Engineer: The target is the PHLOEM PROTEIN 2-LIKE A1-like protein of Cucumis melo: MAMFKEITWLEAHGKIRQHMLSSTLTYDVLFELLIKPYVTGFIKPTTFALTFPKAAKVVIKENLESRPRSIWFTIKVGEIKVEDKHDCDSDKEYEFSMYNHSEDRKSGLIFKGIHIRPKQPSYGSSS

The starting binder is a nanobody: QVQLQESGGGLVQSGGSLRLSCAASRNISILRLVGWYRQAPGNQRELVASIHSGGETTYVDSVKGRFTISRDIAENTVYLQMNSLNPEDTAVYYCKGGRGSFFSQREYWGKGTQVTVSS

The two are predicted to dock like this:
């Protein structure tokens, strides 16, 4: 859990090693956050990104100042599915990042952590 | 810890060019964002340009097309090429680095280098 306080260049990032994931599952990647009532500095959108081993990237921008206060919430940045069995012996890495590099001085964001959850099966049309 | 050292400042005539260097004491690739700020007497410090580890750059409008930020990982240095300088560019220029991690949000500042543009 990290509380961001009195900084301008906000960034948090980390890595997910492919060998830690089952090749039979699809995983949701979610950031868990809390916005304090007196949040400041998040007028410009905050970027959430998931970078794949081949440098492909999923990017979501969120206006955190518009989110409900004092409630934990999640932002899904993307999904990971380890499909390529021909490449599964390498120690490939995914990178997740949350950043806001605006010059506004930032306060009032709490980052609990990232969740990597097996995606619930889609309930398709029943026959 | 990372130490940042600016160089390349000086006196130059209007319309001239300077190249600022920001050398890092450690492998500069551990900094996720590196940028140049400037502060003229009586003014607040303002961002001039920044470069992210992914290569993305940002410029304040007043320097777009005139200034170029670049990074040389092998030389452990970030550069600011400043062309078409005018007296309004006169300031102390500071290098700033941001490491970014879940457990530590650290910002590092250089001591600054003076740029003076005469008319």
């Amino acid at each position: 859990m990290a509380m961001f306080k009195e900084i301008t260049w906000l960034e948090a990032h980390g890595k997910i090693r492919q060998h830690m994931l089952s090749s039979t599952l699809t995983y949701d990647v979610l950031f868990e956050l809390l916005i304090k009532p007196y949040v400041t500095g998040f007028i410009k959108p905050t970027t959430f990104a998931l970078t794949f081993p081949k440098a492909a990237k999923v990017v979501i921008k969120e206006n955190l100042e518009s989110r409900p206060r004092s409630i934990w919430f999640t932002i899904k940045v993307g999904e990971i599915k380890v499909e390529d069995k021909h490449d599964c012996d390498s120690d490939k890495e995914y990178e997740f990042s949350m950043y806001n590099h605006s010059e506004d001085r930032k306060s009032g964001l709490i980052f609990k952590g990232i969740h990597i959850r097996p995606k619930q099966p889609s309930y398709g049309s029943s026959s | 810890q990372v130490q940042l050292q600016e160089s390349g400042g000086g006196l130059v005539q209007s319309g001239g060019s300077l190249r600022l260097s920001c050398a890092a004491s450690r492998n500069i690739s551990i900094l996720r964002l590196v940028g140049w700020y400037r502060q003229a007497p009586g003014n607040q410090r303002e961002l001039v340009a920044s470069i992210h580890s992914g290569g993305e750059t940002t410029y304040v409008d007043s320097v777009k097309g005139r200034f170029t930020i670049s990074r040389d990982i092998a030389e452990n240095t970030v550069y600011l090429q400043m062309n078409s300088l005018n007296p309004e560019d006169t300031a102390v220029y500071y290098c700033k680095g941001g490491r970014g991690s879940f457990f530590s949000q650290r910002e590092y500042w250089g001591k600054g280098t003076q740029v003076t543009v005469s008319s």

How does it sit on the target?

Analyst: Every structure and binding effect here is computed, not measured in a laboratory. Numbering is sequential along each chain and follows no antibody scheme.

The binder's Leu33, Tyr37 and Lys96 gather around target Trp9. In CDR1, Arg32 forms salt bridges with target Glu11 and Glu95, and His52 in CDR2 hydrogen-bonds to that same Glu11. Framework residues Tyr37 and Leu47 meet target Glu103. In CDR3, Phe102 lies against target Ala12, His13, Phe96 and Phe111, while Gln105 and Glu107 bond to the target's backbone.

Engineer: Rate Arg32 to Gly plus Ser50 to Tyr as a change to the binder.

Analyst: Most likely very harmful to predicted binding, with no reliable placement on the target. Glycine cannot make Arg32's salt bridges, and tyrosine adds bulk in CDR2 where Ser50 only grazes target Trp9. Either could be responsible. The starting sequence remains the working design.

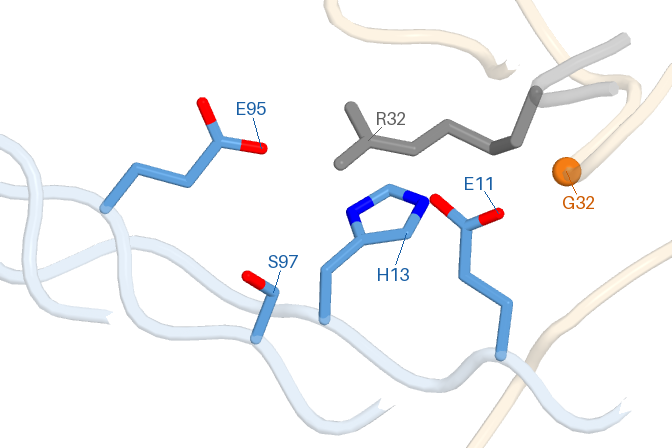
Binder Arg32 to Gly, with the old side chain gray, the new residue orange and target Glu11, His13 and Glu95 blue. The close-ups each come from a single predicted structure, whose polar contacts are dashed; the description keeps to bonds found in a majority of the models.

Engineer: Is binding worse or better with Gly35 to Asp?

Analyst: Far worse, by prediction, and no dependable complex emerges. Gly35 in CDR1 just brushes target Trp9. Aspartate may crowd that spot or bring an unwelcome negative charge near target Glu103.

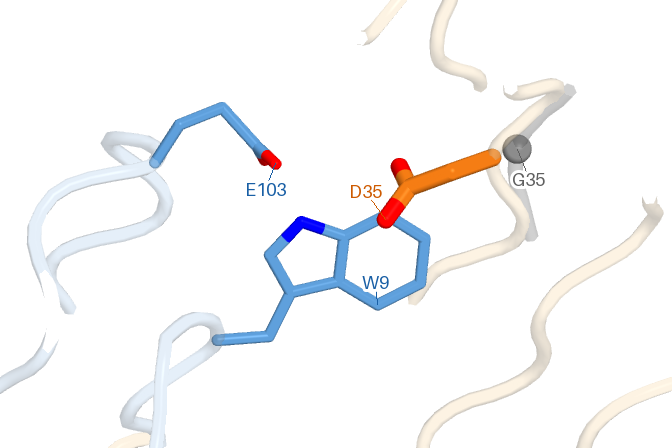
Gly35 to Asp, laid onto the earlier design's pose, with target Trp9 and Glu103.

Engineer: If we swap in Gly35 to Tyr and Phe102 to Trp, does the binder hold on any differently?

Analyst: Yes, it is predicted to lose much of its hold, and its position becomes uncertain. Both mutations add bulk, one beside target Trp9 and the other against target Phe96 and Phe111. This trial cannot separate their effects.

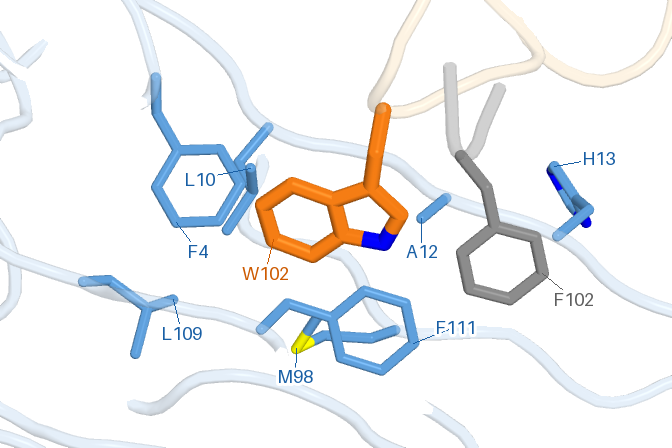
Phe102 to Trp, with target Phe4, Ala12, His13 and Phe111.

Engineer: Would Leu33 to Lys, Gly100 to Phe and Glu107 to Leu leave it binding any differently from the working design?

Analyst: Yes, more strongly in the prediction, so this becomes the working design. Lys33 keeps leucine's contacts with target Trp9 and His101. Gly100 offers only a backbone hydrogen bond to target His13, whereas Phe100 lays a ring against target Trp9 and Glu11. Leu107 touches target Trp9 but gives up glutamate's bonds to the target's backbone.

Binder residues 101 and 102 also gain backbone pairing with target His13. The added packing and pairing plausibly help, though no single mutation can take the credit.

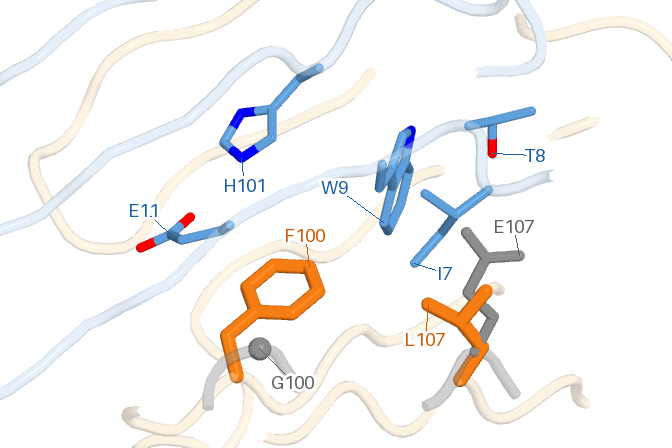
Glu107 to Leu and Gly100 to Phe, with target Ile7, Thr8, Trp9 and Glu11.

Engineer: Is combining Gly98 to Ile, Phe102 to Ala and Phe103 to Met harmful or helpful?

Analyst: Very harmful, the prediction suggests, leaving no trustworthy arrangement. In the working design, Phe102 covers target Phe96, Phe111, Gly113 and Ile114, and Phe103 covers an adjoining patch including Met1, Ala2 and Lys112. Losing both rings may strip away hydrophobic contact, while isoleucine may crowd target Trp9, which Gly98 scarcely reaches.

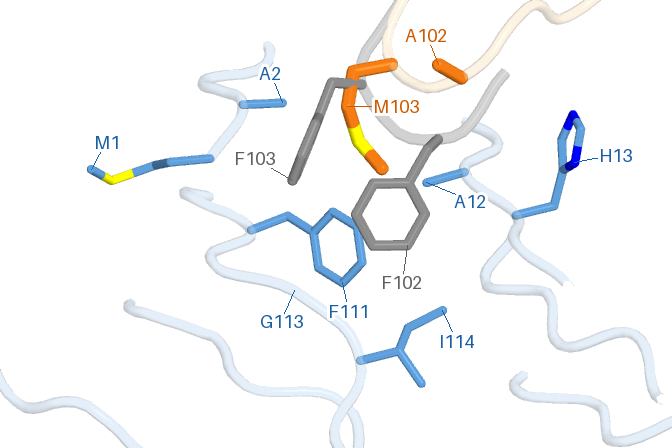
Phe102 to Ala and Phe103 to Met, with target Met1, Ala2, Phe111 and Ile114.

Engineer: If a variant with Phe100 to Leu and Phe103 to Val were made, would it lose grip?

Analyst: Yes, its grip is expected to loosen greatly. Leu100 still meets target Trp9 and Glu11 and adds His101, but Val103 makes no lasting contact. Binder residues 101 and 102 lose their pairing with target His13, and Phe102 leaves target Phe96, suggesting that one or both replaced rings help seat the loop.

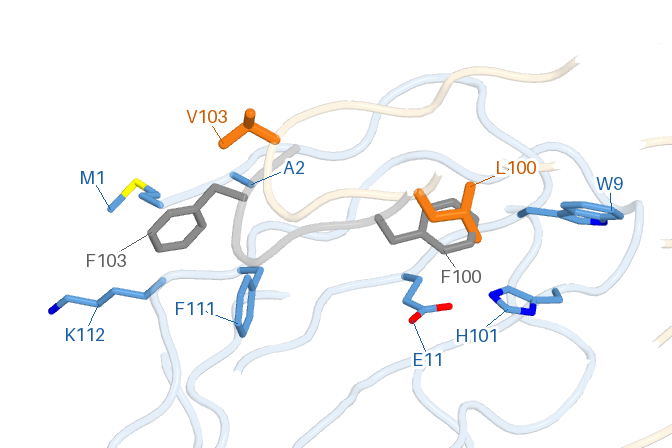
Phe100 to Leu and Phe103 to Val, with target Met1, Trp9, Glu11 and Phe111.

Engineer: Rate Arg32 to Leu, Lys33 to Ser and Lys96 to Ile together.

Analyst: Very harmful to predicted binding, with no convincing fit. Three positive charges disappear from a binder facing several target glutamates. Leucine cannot form Arg32's salt bridge to target Glu11, serine has less reach toward target Trp9 and His101, and isoleucine cannot make Lys96's hydrogen bond to target Thr8. Any of these could matter.

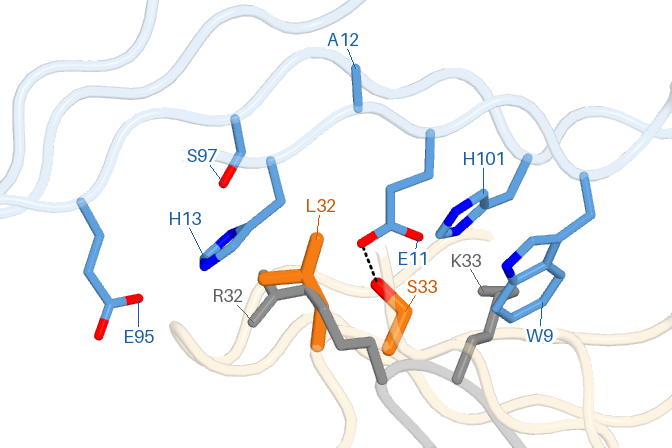
Arg32 to Leu and Lys33 to Ser, with target Trp9, Glu11, His13 and His101.

Engineer: Is binding worse or better with Leu107 to Glu?

Analyst: Better, as modelled, and the working design takes back its original glutamate. It trades leucine's contact with target Trp9 for a hydrogen bond to that residue's backbone, whose NH would suit a carboxylate. The earlier gain therefore seems to come from Lys33, Phe100 or both, despite Leu107.

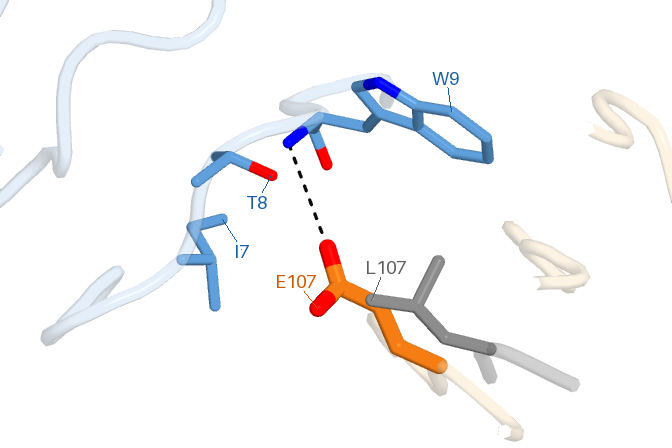
Leu107 to Glu, with target Ile7, Thr8 and Trp9.

Engineer: If we swap in Phe102 to Tyr and Phe103 to Tyr, does the hold change?

Analyst: Yes, it is predicted to hold on better, and both join the working design. The rings keep nearly all their packing, while Tyr102 gains a hydrogen bond to the backbone of target Ile114 and Tyr103 to that of target Lys112. Binder Ser101 also recovers its pairing with target His13, lost in the previous trial. Tyrosine seems to suit a hydrophobic patch edged with available backbone groups, though each mutation's share is unknown.

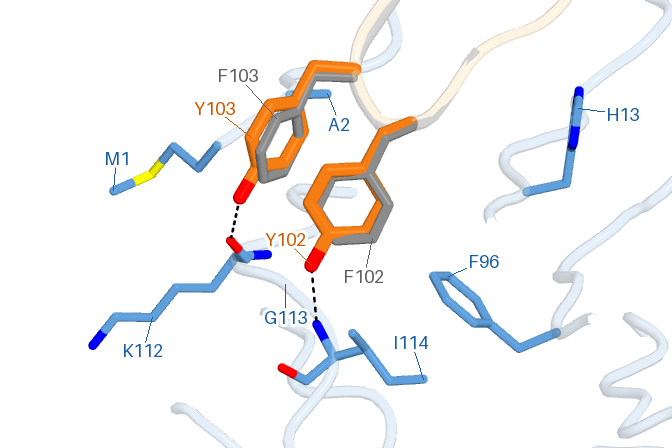
Phe102 to Tyr and Phe103 to Tyr, with target His13, Phe96, Lys112 and Ile114.

Engineer: Would Ser101 to Tyr make it bind any differently from the working design?

Analyst: Yes, more weakly, by prediction. Position 101 keeps its backbone pairing with target His13, but binder Phe100 loses its bond to that residue and Arg32 no longer rests against target Glu11. The large ring may disturb its neighbours, outweighing a new bond from binder Gln105 to the backbone of target Trp9.

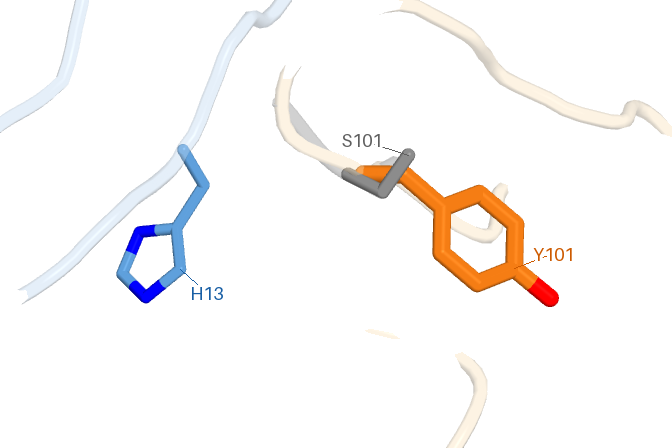
Ser101 to Tyr, with target His13.

Engineer: Is Phe100 to Ile harmful or helpful?

Analyst: Very harmful, as computed. Isoleucine keeps contact with target Glu11 but loses Trp9. The backbone bonds from binder residues 100 to 102 to target His13 all disappear, and Tyr102 leaves target Phe96. New contacts by binder Gln105 and Glu107 do not compensate. This single mutation suggests the ring both covers the tryptophan and positions the loop.

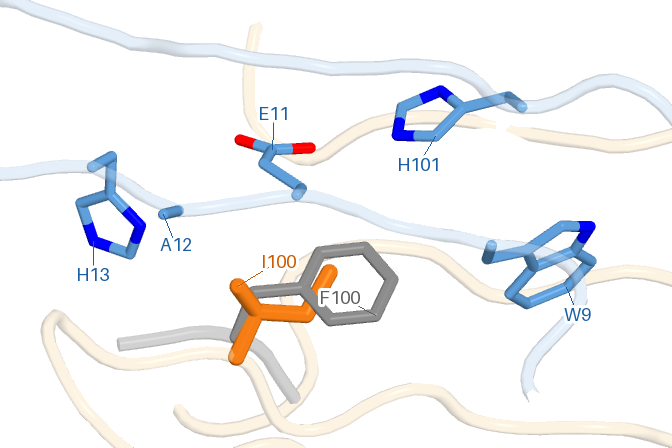
Phe100 to Ile, with target Trp9, Glu11 and His13.

Engineer: If the Ser101 to Thr variant were made, would it lose grip?

Analyst: No, its predicted grip stays about the same. Threonine keeps the backbone pairing with target His13, and its extra methyl group adds no contact. The working design retains serine.

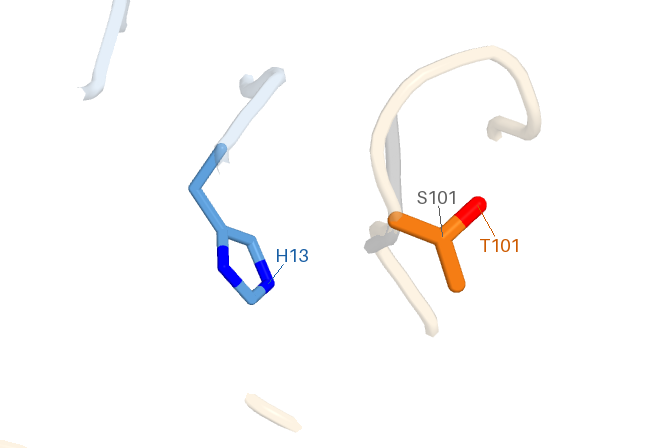
Ser101 to Thr, with target His13.

Engineer: Rate Gly35 to Leu as a change to the binder.

Analyst: Most likely very harmful, as the prediction finds no settled binding position. Leucine is uncharged yet fares badly like aspartate, so lack of room beside target Trp9 is the simplest inference. That also fits the trial containing tyrosine here.

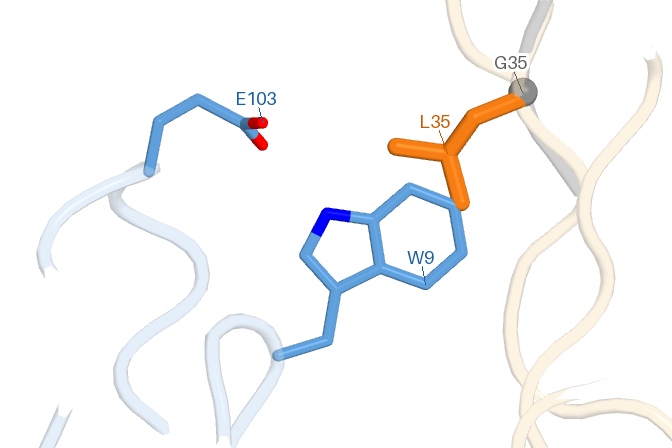
Gly35 to Leu, laid onto the earlier design's pose, with target Trp9 and Glu103.

Engineer: Is binding worse or better with His52 to Arg and Tyr102 to His?

Analyst: Much worse in the prediction. Arg52 replaces a hydrogen bond to target Glu11 with a salt bridge and bonds to target His101, although binder Arg32 loses its bridge to target Glu95. His102 keeps its backbone pairing but loses target Phe96, Phe111, Gly113 and Ile114. The smaller, more polar ring probably suits that patch poorly, but neither mutation is isolated.

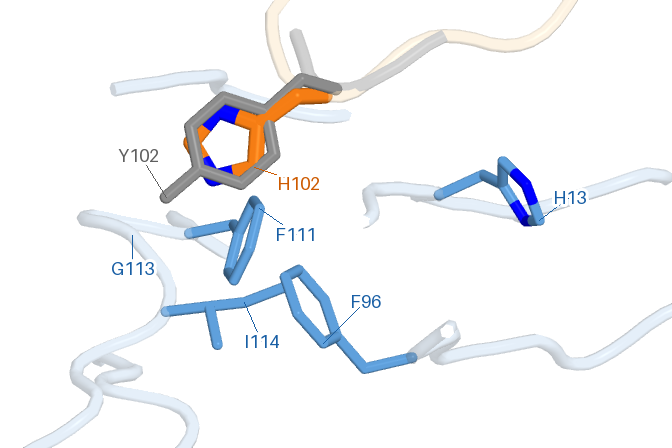
Tyr102 to His, with target His13, Phe96, Phe111 and Ile114.

Engineer: If we swap in Lys33 to Leu and Tyr102 to Phe, does it hold on any differently?

Analyst: Yes, its modelled hold weakens sharply. Both positions keep their packing partners, but Phe102 lacks the hydroxyl and the bond to target Ile114. Binder residues 100 to 102 also lose their backbone bonds to target His13. The hydroxyl may help align the loop, though losing Lys33's charge could matter too.

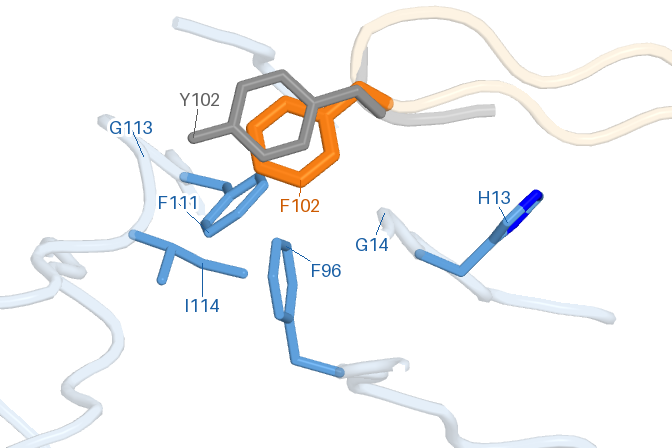
Tyr102 to Phe, with target His13, Phe96, Phe111 and Ile114.

Engineer: Would Gly35 to Tyr, Lys96 to Ile and Ser101 to Asn change binding relative to the working design?

Analyst: Yes, it is expected to bind far more weakly, with no clear placement. Tyrosine may crowd target Trp9, and isoleucine cannot bond to target Thr8 as lysine does. Alongside those changes, the effect of Asn101 on pairing with target His13 cannot be judged.

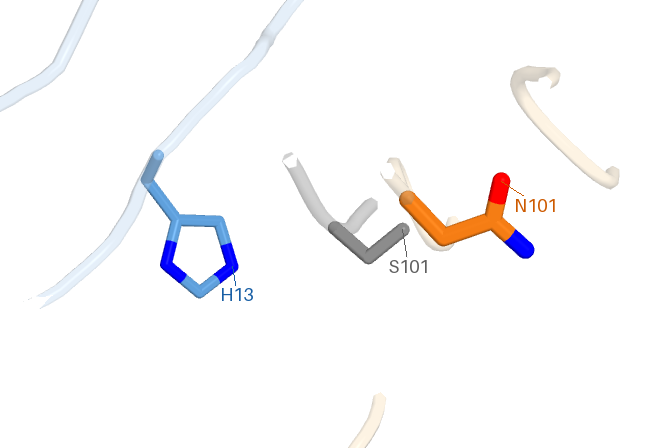
Ser101 to Asn, laid onto the earlier design's pose, with target His13.

Engineer: Is Lys96 to Val harmful or helpful?

Analyst: Very harmful, apparently, since no reliable complex is predicted. Lysine lays its long chain along target Trp9 and hydrogen-bonds to target Thr8. Valine probably lacks the necessary reach and polar tip, which also fits both trials containing isoleucine here.

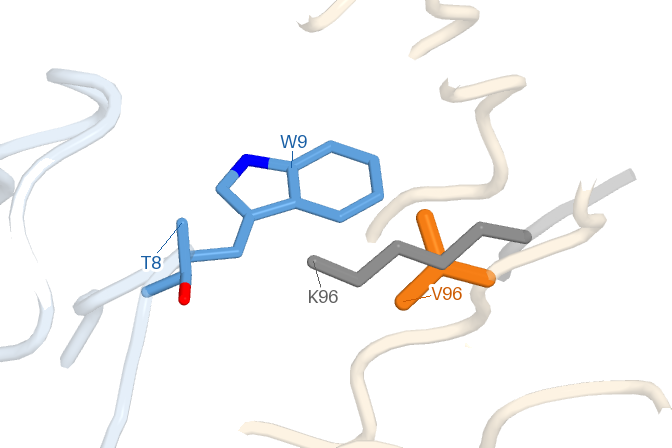
Lys96 to Val, with target Thr8 and Trp9.

Engineer: Which design comes out best overall?

Analyst: The one carrying Leu33 to Lys, Gly100 to Phe, Phe102 to Tyr and Phe103 to Tyr. It is predicted to bind far better than the start, with a confidently modelled interface.

Its sequence is: QVQLQESGGGLVQSGGSLRLSCAASRNISILRKVGWYRQAPGNQRELVASIHSGGETTYVDSVKGRFTISRDIAENTVYLQMNSLNPEDTAVYYCKGGRFSYYSQREYWGKGTQVTVSS

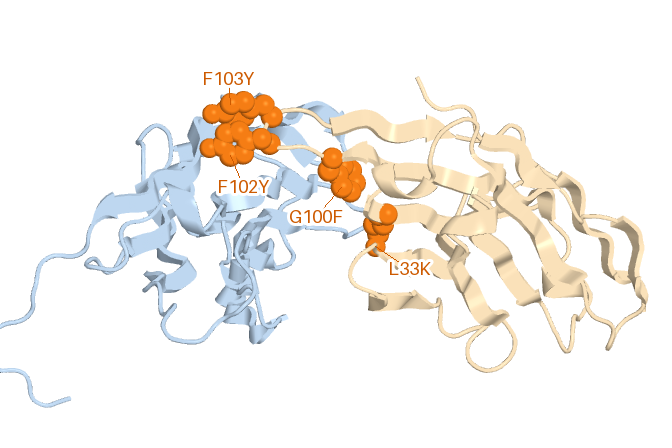
The final complex, with the target pale blue, the binder pale orange and side chains that differ from the start as orange spheres.

Engineer: What does this target want from a binder?

Analyst: The predictions favor an aromatic CDR3 whose backbone pairs with target His13. Binder Phe100 covers target Trp9 and Glu11, while Tyr102 and Tyr103 cover the patch around target Phe111 and bond to the nearby backbone. Between them, position 101 does best with a small serine or threonine.

Around target Trp9, they favor a binder with glycine at 35, lysine at 96 and glutamate rather than leucine at 107. The best design also has Arg32 and His52 facing target Glu11, and Lys33 and Tyr37 against target Trp9, though their individual contributions are not isolated.

They disfavor adding a side chain at binder position 35, putting branched aliphatic residues at 96 or 100, or placing a bulky ring at 101. Shrinking the rings at 102 and 103 also looks costly, on evidence from combined mutations.